# Reshaping a nanobody against a bacterial phosphopantetheinyl transferase domain

Our target was a bacterial protein containing a 4'-phosphopantetheinyl transferase domain. The site we will look at was a surface where helices, loops and a short stretch of strand came together, and the binder was a nanobody of 118 residues.

Here is the target: MLIGLGHDIQLIAELTTVEALKVPGIFFTNTECLYFSQSKNPLQSMAGTFSAKEALFKALAMATNFYWTDVEVRHNSRYAPYFEFYGSLAEHFQLQGWTVHLSISHSGDYVSTVVAISPQP

And here is the starting nanobody: QVQLQESGGGLVQPGGSLRLSCAASGFTVNSAQMSWVRQAPGEGREWVSSIRWNGDTTYYADSVKGRFTIARDNVKNTLYLLMDSLKSDDTAVYYCARPGRKAELDSWGQGTQVTVSS

A model of the two together, with the target as the first chain:
Amino acid sequence: MLIGLGHDIQLIAELTTVEALKVPGIFFTNTECLYFSQSKNPLQSMAGTFSAKEALFKALAMATNFYWTDVEVRHNSRYAPYFEFYGSLAEHFQLQGWTVHLSISHSGDYVSTVVAISPQP
Amino acid sequence: QVQLQESGGGLVQPGGSLRLSCAASGFTVNSAQMSWVRQAPGEGREWVSSIRWNGDTTYYADSVKGRFTIARDNVKNTLYLLMDSLKSDDTAVYYCARPGRKAELDSWGQGTQVTVSS
Repeated sequence: MLIGLGHDIQLIAELTTVEALKVPGIFFTNTECLYFSQSKNPLQSMAGTFSAKEALFKALAMATNFYWTDVEVRHNSRYAPYFEFYGSLAEHFQLQGWTVHLSISHSGDYVSTVVAISPQP
Repeated sequence: QVQLQESGGGLVQPGGSLRLSCAASGFTVNSAQMSWVRQAPGEGREWVSSIRWNGDTTYYADSVKGRFTIARDNVKNTLYLLMDSLKSDDTAVYYCARPGRKAELDSWGQGTQVTVSS
């Protein structure tokens, strides 16, 4: 049924003072940072992406055994978010045949994210 | 309280070597992903290298691959950056960082200056 489920709520303003989030290659990829800079609300987009990675961590039973930039939040042609994985995390999901689902919502000062991990069909 | 203190910088000639150290307190270096970041004068911060908490996987920026090695000593609770074949473009202040979860993401050291010049 579900391999894992994670949820995160993030106060957007809390992230404004976190310097590590501003340097590509530490938490966010260059692609993610570019996406934020091009969005109408860069801080909201960054908060959604941060929250998505936190929700994924929770869905993986809160083990810190992956590199944060091995997880990349991308957006398809309809602007829906999805994960792209790299490194050993990508290999693990492919070997297991797992599918990862992501939903991001915004309301006022907050973003909310849900990540679900399911077996293939 | 999380604290990080970098040391080991200095003036070296091109082709030289240095070992940077980052002493950590308030957490153990094997409980978090650790990174080295550098900032040259008038430039933004540039990611250099990371090591995963389990210690088996290391990552490097293309500009330093094959020349730099990230390592840690869990007994001394210290992160290292071993730098070989230094070039003038490596001149920067070097920082270690712990991108942790929410309240812990803002953990940076004071930095250590590396100057590569003839």

On the target, the strand contributed D8, I9 and Q10. Helices supplied E19, A20, F50, E54 and F57, while loops presented V18, I26, F27 and an aromatic run, F66, Y67 and W68. Numbering is sequential along each chain and follows no antibody scheme.

In each round, we compare a variant with the best design up to that point, which I'll call the parent. Keep in mind that both the structures and the effects on binding were computed, not measured, and may be mistaken.

## Round 1: P99→W

If P99→W were made, binding to the target would probably be compromised. In the parent, this CDR3 proline rested against target I26 and W68, and its backbone hydrogen-bonded to W68. With tryptophan, the nanobody could not be placed reliably, so I can only suggest that the double ring was too large for the space.

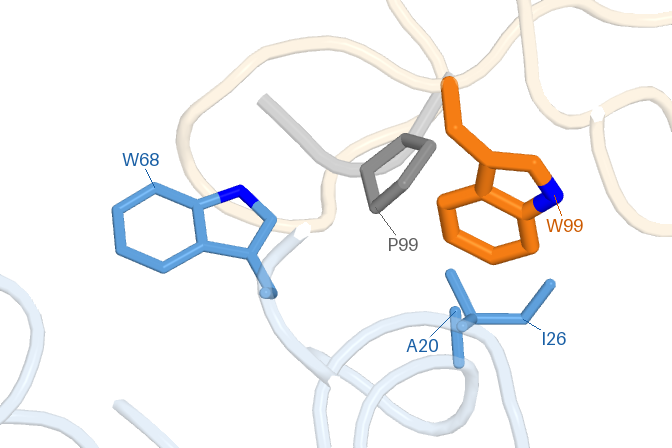
P99→W, with the old side chain in gray, the new one in orange, and target A20, I26 and W68 in blue. Here and below, any dashes link polar atoms that lie close in one sampled model; some don't hold up in repeat predictions, and the text doesn't count them.

## Round 2: P99→I/D106→E

When P99→I/D106→E was modeled, the complex was greatly stabilized, and this pair of CDR3 mutations was carried forward. Isoleucine kept the contact with target I26, though it gave up proline's interactions with W68. Aspartate had hydrogen-bonded to the backbone of target E19. Glutamate, one carbon longer, reached the backbones of both E19 and A20 and lay against V18 and E19. That extra reach is an attractive explanation, but the mutations came together, so we cannot divide the credit.

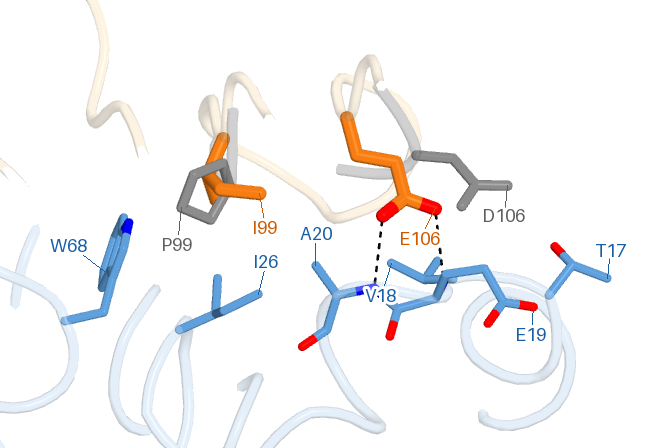
P99→I/D106→E among target V18, E19, A20, I26 and W68.

## Round 3: N30→G

Predicted affinity after N30→G was essentially unchanged, and the parent stayed. Neither asparagine nor glycine made a lasting contact with the target from this CDR1 position. Elsewhere, binder R52 lost a hydrogen bond to the backbone of target N65, apparently at little cost.

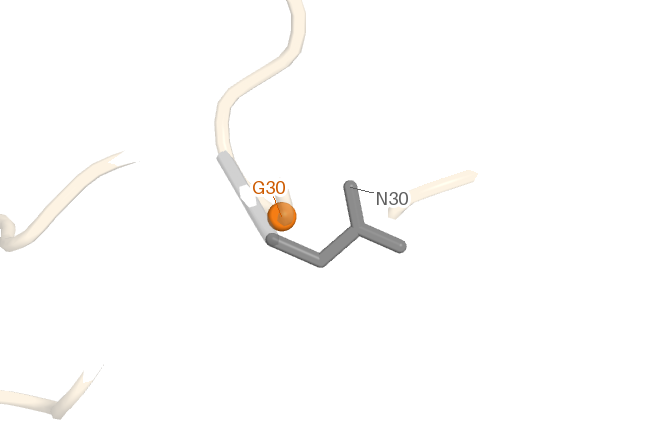
N30→G, with no target residue near enough to draw.

## Round 4: E106→Y

The E106→Y variant was predicted to bind far less avidly than the parent. Tyrosine still touched target V18 and A20, but glutamate's hydrogen bonds to the E19 and A20 backbone were gone. I would infer that this stretch of backbone needed a well-placed polar partner, and that an aromatic surface was a poor substitute.

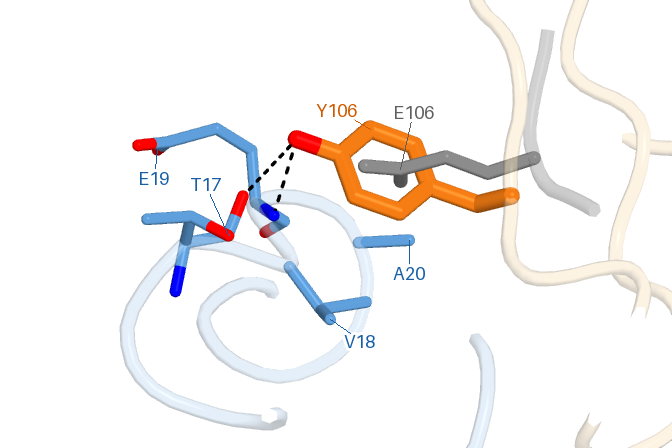
E106→Y beside target T17, V18, E19 and A20.

## Round 5: W53→P/A103→G

According to the prediction, W53→P/A103→G made the binder much worse at holding the target. In the parent's CDR2, W53 hydrogen-bonded to target N65 and leaned on N65 and F66, whereas A103, in CDR3, had no consistent partner. The variant yielded no trustworthy arrangement of the complex. Proline restricts a backbone and glycine loosens it, so either might have disturbed its loop, and this round alone could not say which.

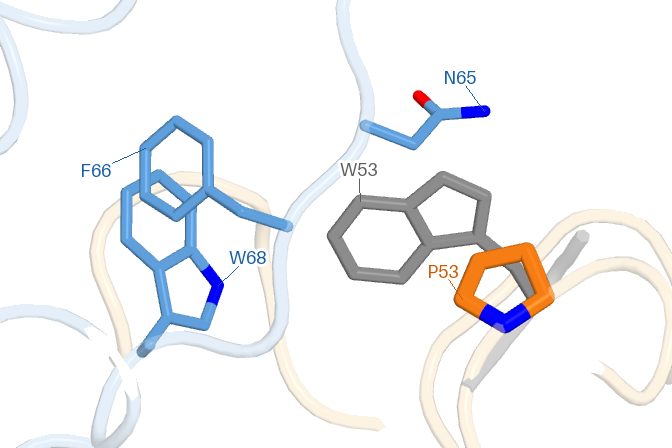
W53→P near target N65, F66 and W68, with the variant laid onto the parent's pose.

## Round 6: N54→L/K102→W

With N54→L/K102→W, binding would probably be severely compromised. From CDR3, K102 had formed a salt bridge with target D8, hydrogen-bonded to Q10, and lain along F50 and E54. Tryptophan retained only the contact with target E54. In CDR2, leucine merely grazed target N65, where asparagine had packed. The binder also lost R101's salt bridge to target E54 and R52's hydrogen bond to the target's N65 backbone. Removing a positive charge from an acidic patch was a plausible cause, although neither mutation was tested alone.

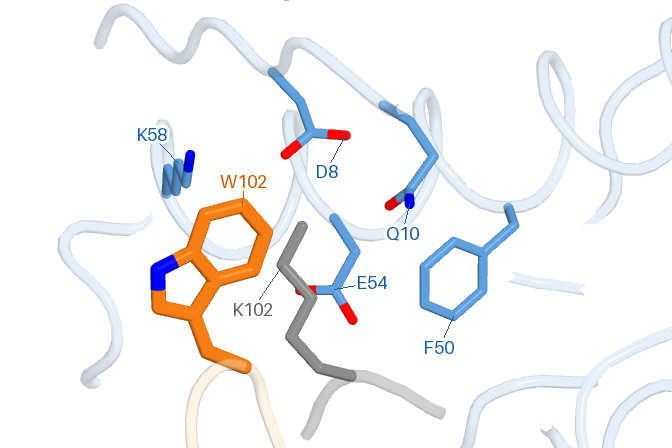
K102→W with target D8, Q10, F50, E54 and K58.

## Round 7: G100→L

When G100→L was modeled, the complex was destabilized. This CDR3 glycine had only brushed target W68, and leucine found no steady partner, so the contacts explain little. Perhaps the loop needed a backbone conformation that glycine adopts more easily than other residues.

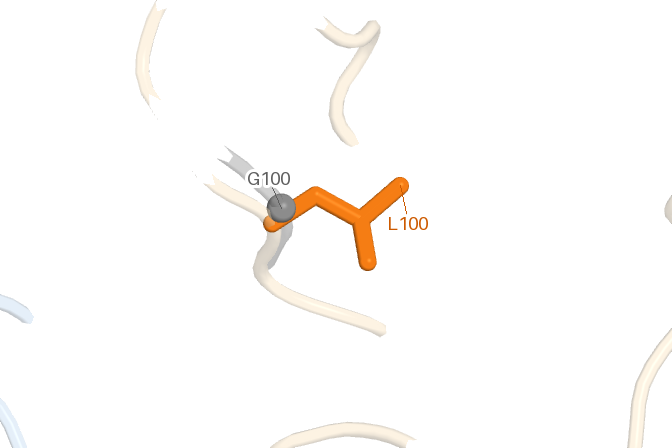
G100→L, with no target residue within drawing distance.

## Round 8: Q33→L/K102→L

Computed affinity after Q33→L/K102→L was sharply reduced. In the parent, Q33 of CDR1 sat against target Y67, and the binder's K102 engaged target D8, Q10, F50 and E54. No dependable structure of the variant complex emerged. Leucine can mimic some of lysine's hydrocarbon stem but none of its charged tip, which fits round 6, though the CDR1 mutation may have contributed.

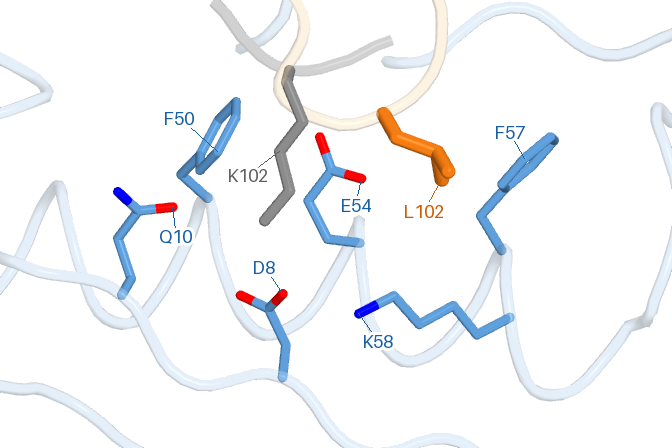
K102→L amid target D8, Q10, F50, E54, F57 and K58.

## Round 9: W53→P

The W53→P variant was expected to bind more avidly than the parent, and it became the new parent. Proline stayed against target N65 but gave up tryptophan's hydrogen bond there and its contact with F66. Those losses hardly explain a gain, though proline may have steadied CDR2 in a useful shape.

Now think back to round 5, which began from the same parent. The only difference was A103→G, so that mutation was damaging, at least in the company of this proline.

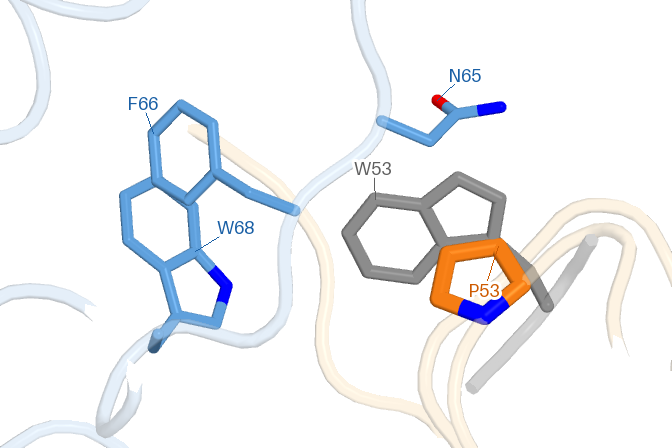
W53→P beside target N65, F66 and W68.

## Round 10: I99→A/E106→Q

According to the prediction, I99→A/E106→Q left the binder worse at holding the target. Alanine made a backbone hydrogen bond to target W68 but lost isoleucine's packing against I26 and F27. Glutamine touched target V18 and L21 without reproducing glutamate's bonds to the E19 and A20 backbone.

Other contacts shifted too: framework V37 and R45 met target V23, while binder S50 and R52 lost hydrogen bonds to target Y67 and S88, respectively. The smaller hydrophobic group, the missing carboxylate, or both could have been responsible.

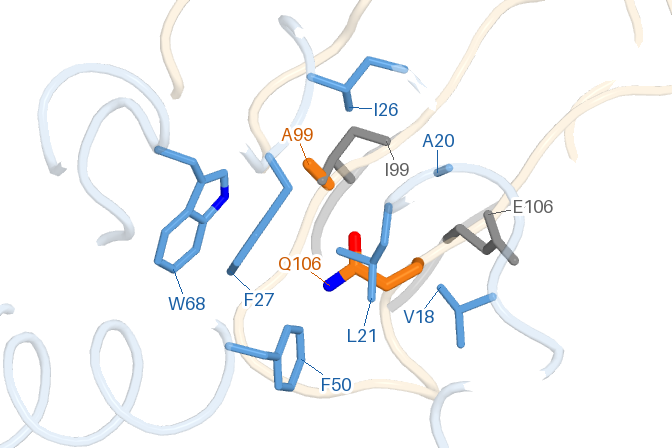
I99→A/E106→Q with target V18, A20, L21, I26, F27 and W68.

## Round 11: G100→F/R101→N

If G100→F/R101→N were introduced, binding would probably suffer. The parent's R101 reached from CDR3 to form a salt bridge with target E54 and rest against F57 and W68. The short, neutral asparagine held none of these, and phenylalanine next door only skimmed target W68. It is tempting to blame the missing arginine, but remember that replacing G100 alone had already been unfavorable.

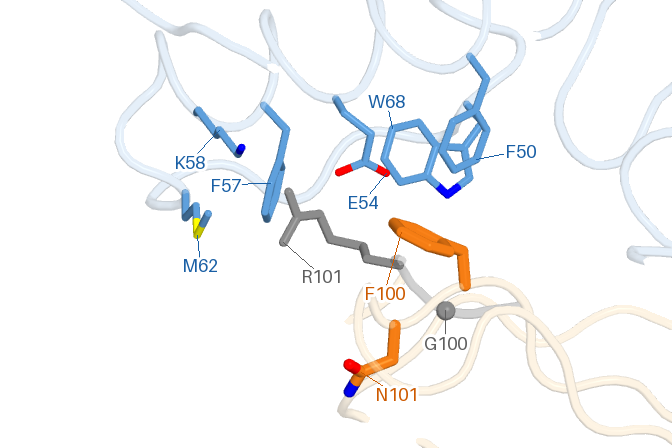
G100→F/R101→N near target F50, E54, F57, M62 and W68.

## Round 12: R101→K

When R101→K was modeled, the complex was strongly destabilized. Lysine kept the positive charge, yet it made only glancing contact with target E54, and both the salt bridge and the packing against F57 and W68 disappeared. So charge alone seemed insufficient. Arginine's longer reach and flat guanidinium group probably let it serve acidic and aromatic neighbors at once.

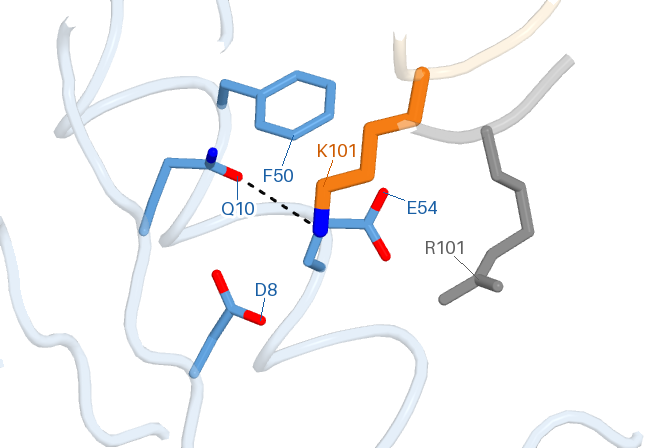
R101→K with target D8, Q10, F50 and E54, the parent laid onto the variant's pose.

## Round 13: S50→R

Expected affinity after S50→R was reduced. This CDR2 serine had both touched and hydrogen-bonded to target Y67. Arginine stayed against the ring but bonded instead to target T69 and the G25 backbone. Binder R52 and L105 gained contacts as well, but binder Q33 lost its hydrogen bond to the target's I26 backbone, and binder Y59 its bond to target D70. Accommodating the long side chain may have cost more than the new interactions returned.

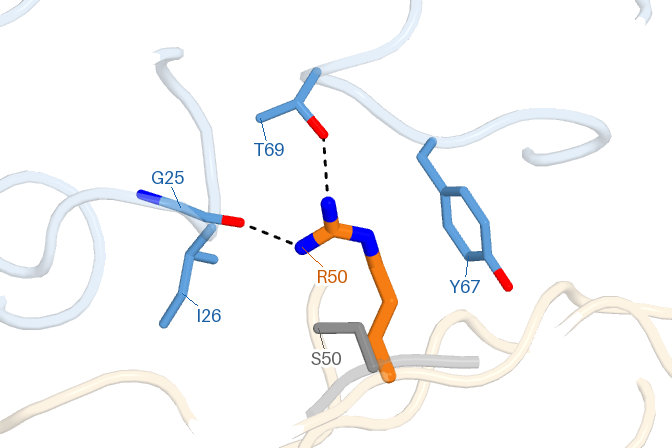
S50→R among target G25, I26, Y67 and T69.

## Round 14: N54→D/G100→A

The N54→D/G100→A variant was predicted to bind less avidly than the parent. Binder N54 had lightly touched target N65, and binder G100 had grazed target F27 and W68. Neither replacement kept a stable contact. Such faint interactions tell us little. Even a methyl group may have been unwelcome at position 100, but the new negative charge in CDR2 could also have mattered.

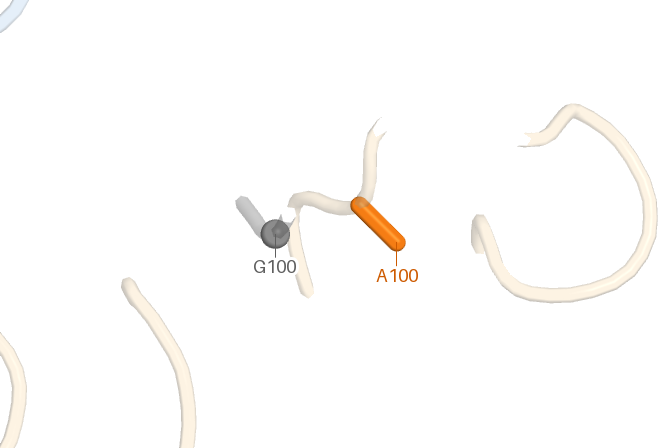
G100→A, with no target residue close enough to appear.

## Round 15: K102→Y

According to the calculation, K102→Y made the binder far worse at holding the target. Here the lysine was replaced on its own. It had paired with target D8, hydrogen-bonded to Q10 and packed against F50 and E54, whereas the tyrosine variant settled into no convincing position. This strengthened the inference that the site favored a slender side chain with a charged tip.

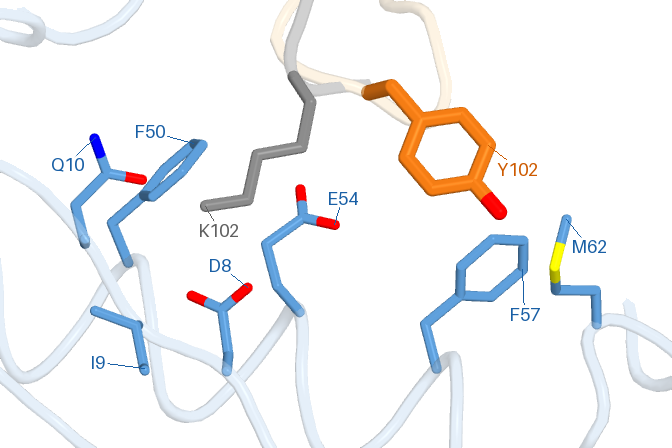
K102→Y with target D8, I9, Q10, F50, E54 and F57.

## Round 16: G55→S

If G55→S were made, binding would probably improve, and on that prediction the variant became the parent. Neither residue at this CDR2 position made steady contact with the target, so the effect was presumably indirect.

New hydrogen bonds joined binder N54 to target N65, binder R101 to the backbone of target M62, and the binder's K102 backbone to target E54. Meanwhile, binder S50 and Y59 lost their bonds to target Y67 and D70, and R101 came away from target W68. Serine may have altered the loop enough to reseat the nanobody.

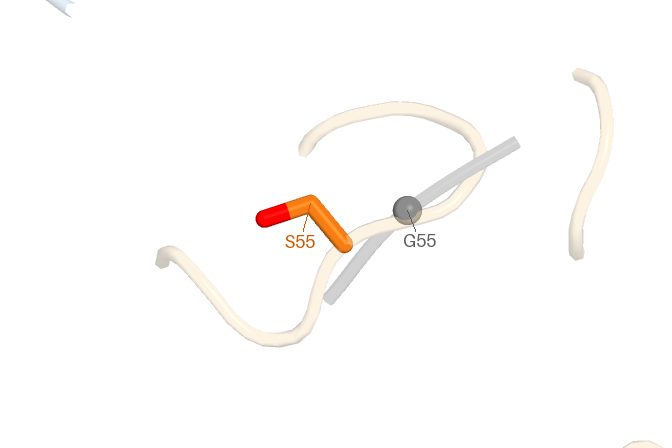
G55→S, with no target residue in drawing range.

## Round 17: Y59→S

When Y59→S was modeled, the complex became less stable. The CDR2 tyrosine had rested on target Y67, and serine kept that contact and even added a hydrogen bond through its backbone. The local contacts therefore don't explain the result. Farther away, some packing was gained, but binder R52, I99 and R101 lost interactions with target S88, F27 and M62, respectively. The larger ring may have helped set the angle between the proteins.

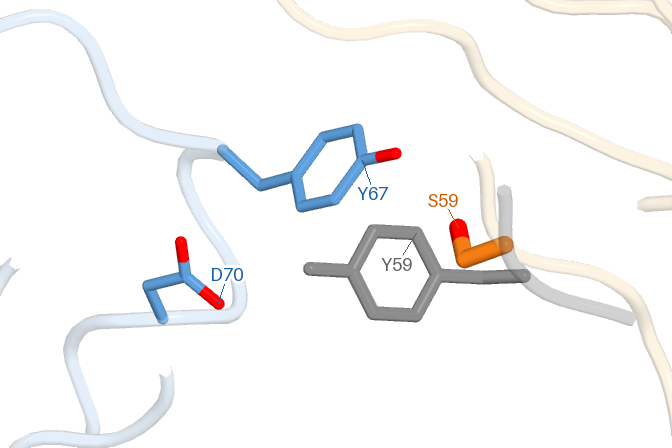
Y59→S beside target Y67 and D70.

## Round 18: R101→Y

Predicted affinity after R101→Y fell steeply. Tyrosine still lay against target E54 and F57, but it lacked arginine's salt bridge to E54, hydrogen bond to the M62 backbone and contact with F66. Among other shifts, the neighboring binder G100 lost its backbone bond to target W68. Put this beside round 12: lysine offered charge and tyrosine a flat face, and the position apparently needed both.

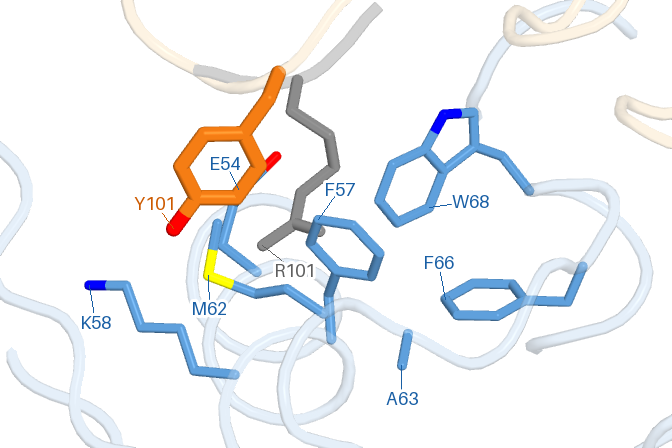
R101→Y amid target E54, F57, M62, F66 and W68.

## Round 19: G100→T/K102→R

The G100→T/K102→R variant was expected to bind much less avidly than the parent. Threonine lost glycine's backbone hydrogen bond to target W68 and only brushed F27 and W68. Arginine, despite its charge, maintained none of lysine's interactions with target D8, I9, Q10 and E54. Its broader tip may have fitted poorly, or threonine may have distorted the loop, and we cannot separate those possibilities.

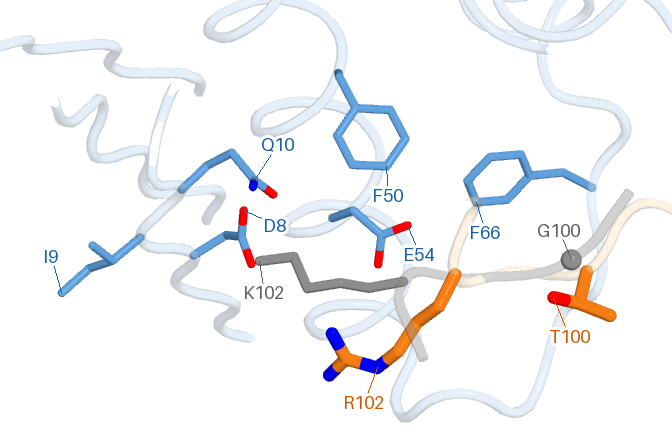
G100→T/K102→R with target D8, I9, Q10, F50, E54 and F66.

## The final design: W53→P/G55→S/P99→I/D106→E

The best design overall came from round 16 and carried the mutations kept in rounds 2, 9 and 16. It was predicted to bind far better than the starting nanobody, and its interface was modeled with confidence.

Here is its sequence: QVQLQESGGGLVQPGGSLRLSCAASGFTVNSAQMSWVRQAPGEGREWVSSIRPNSDTTYYADSVKGRFTIARDNVKNTLYLLMDSLKSDDTAVYYCARIGRKAELESWGQGTQVTVSS

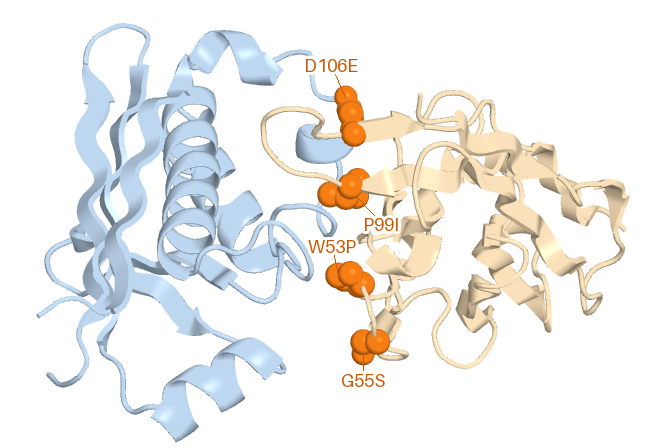
The final complex, with the target in pale blue, the binder in pale orange, and the side chains that differ from the start as orange spheres.

So what did this target want from a binder? In CDR3, the predictions favored two particular positive residues: arginine at 101, against target E54, F57 and F66, and lysine at 102, reaching target D8, I9 and Q10. They also favored glutamate at 106, bonded to the target's E19 and A20 backbone, together with a medium-sized hydrophobic residue, isoleucine, at 99, against target I26 and F27. Glycine at 100 and alanine at 103 were best retained, possibly for the loop's shape.

In CDR2, the predictions favored proline at 53 and serine at 55, with a small serine at 50 and an aromatic tyrosine at 59 beside target Y67. Binder Q33, R52 and N54 added hydrogen bonds, and W47, L105 and W108 added packing, although none of these was varied alone.

The predictions argued against aromatic rings at binder positions 99, 101, 102 and 106, a long arginine at 50, and added bulk at 100. And they gave us reason to distrust the seemingly safe exchange of arginine and lysine, because on this surface the shape that carried a charge appeared to matter as well as the charge itself.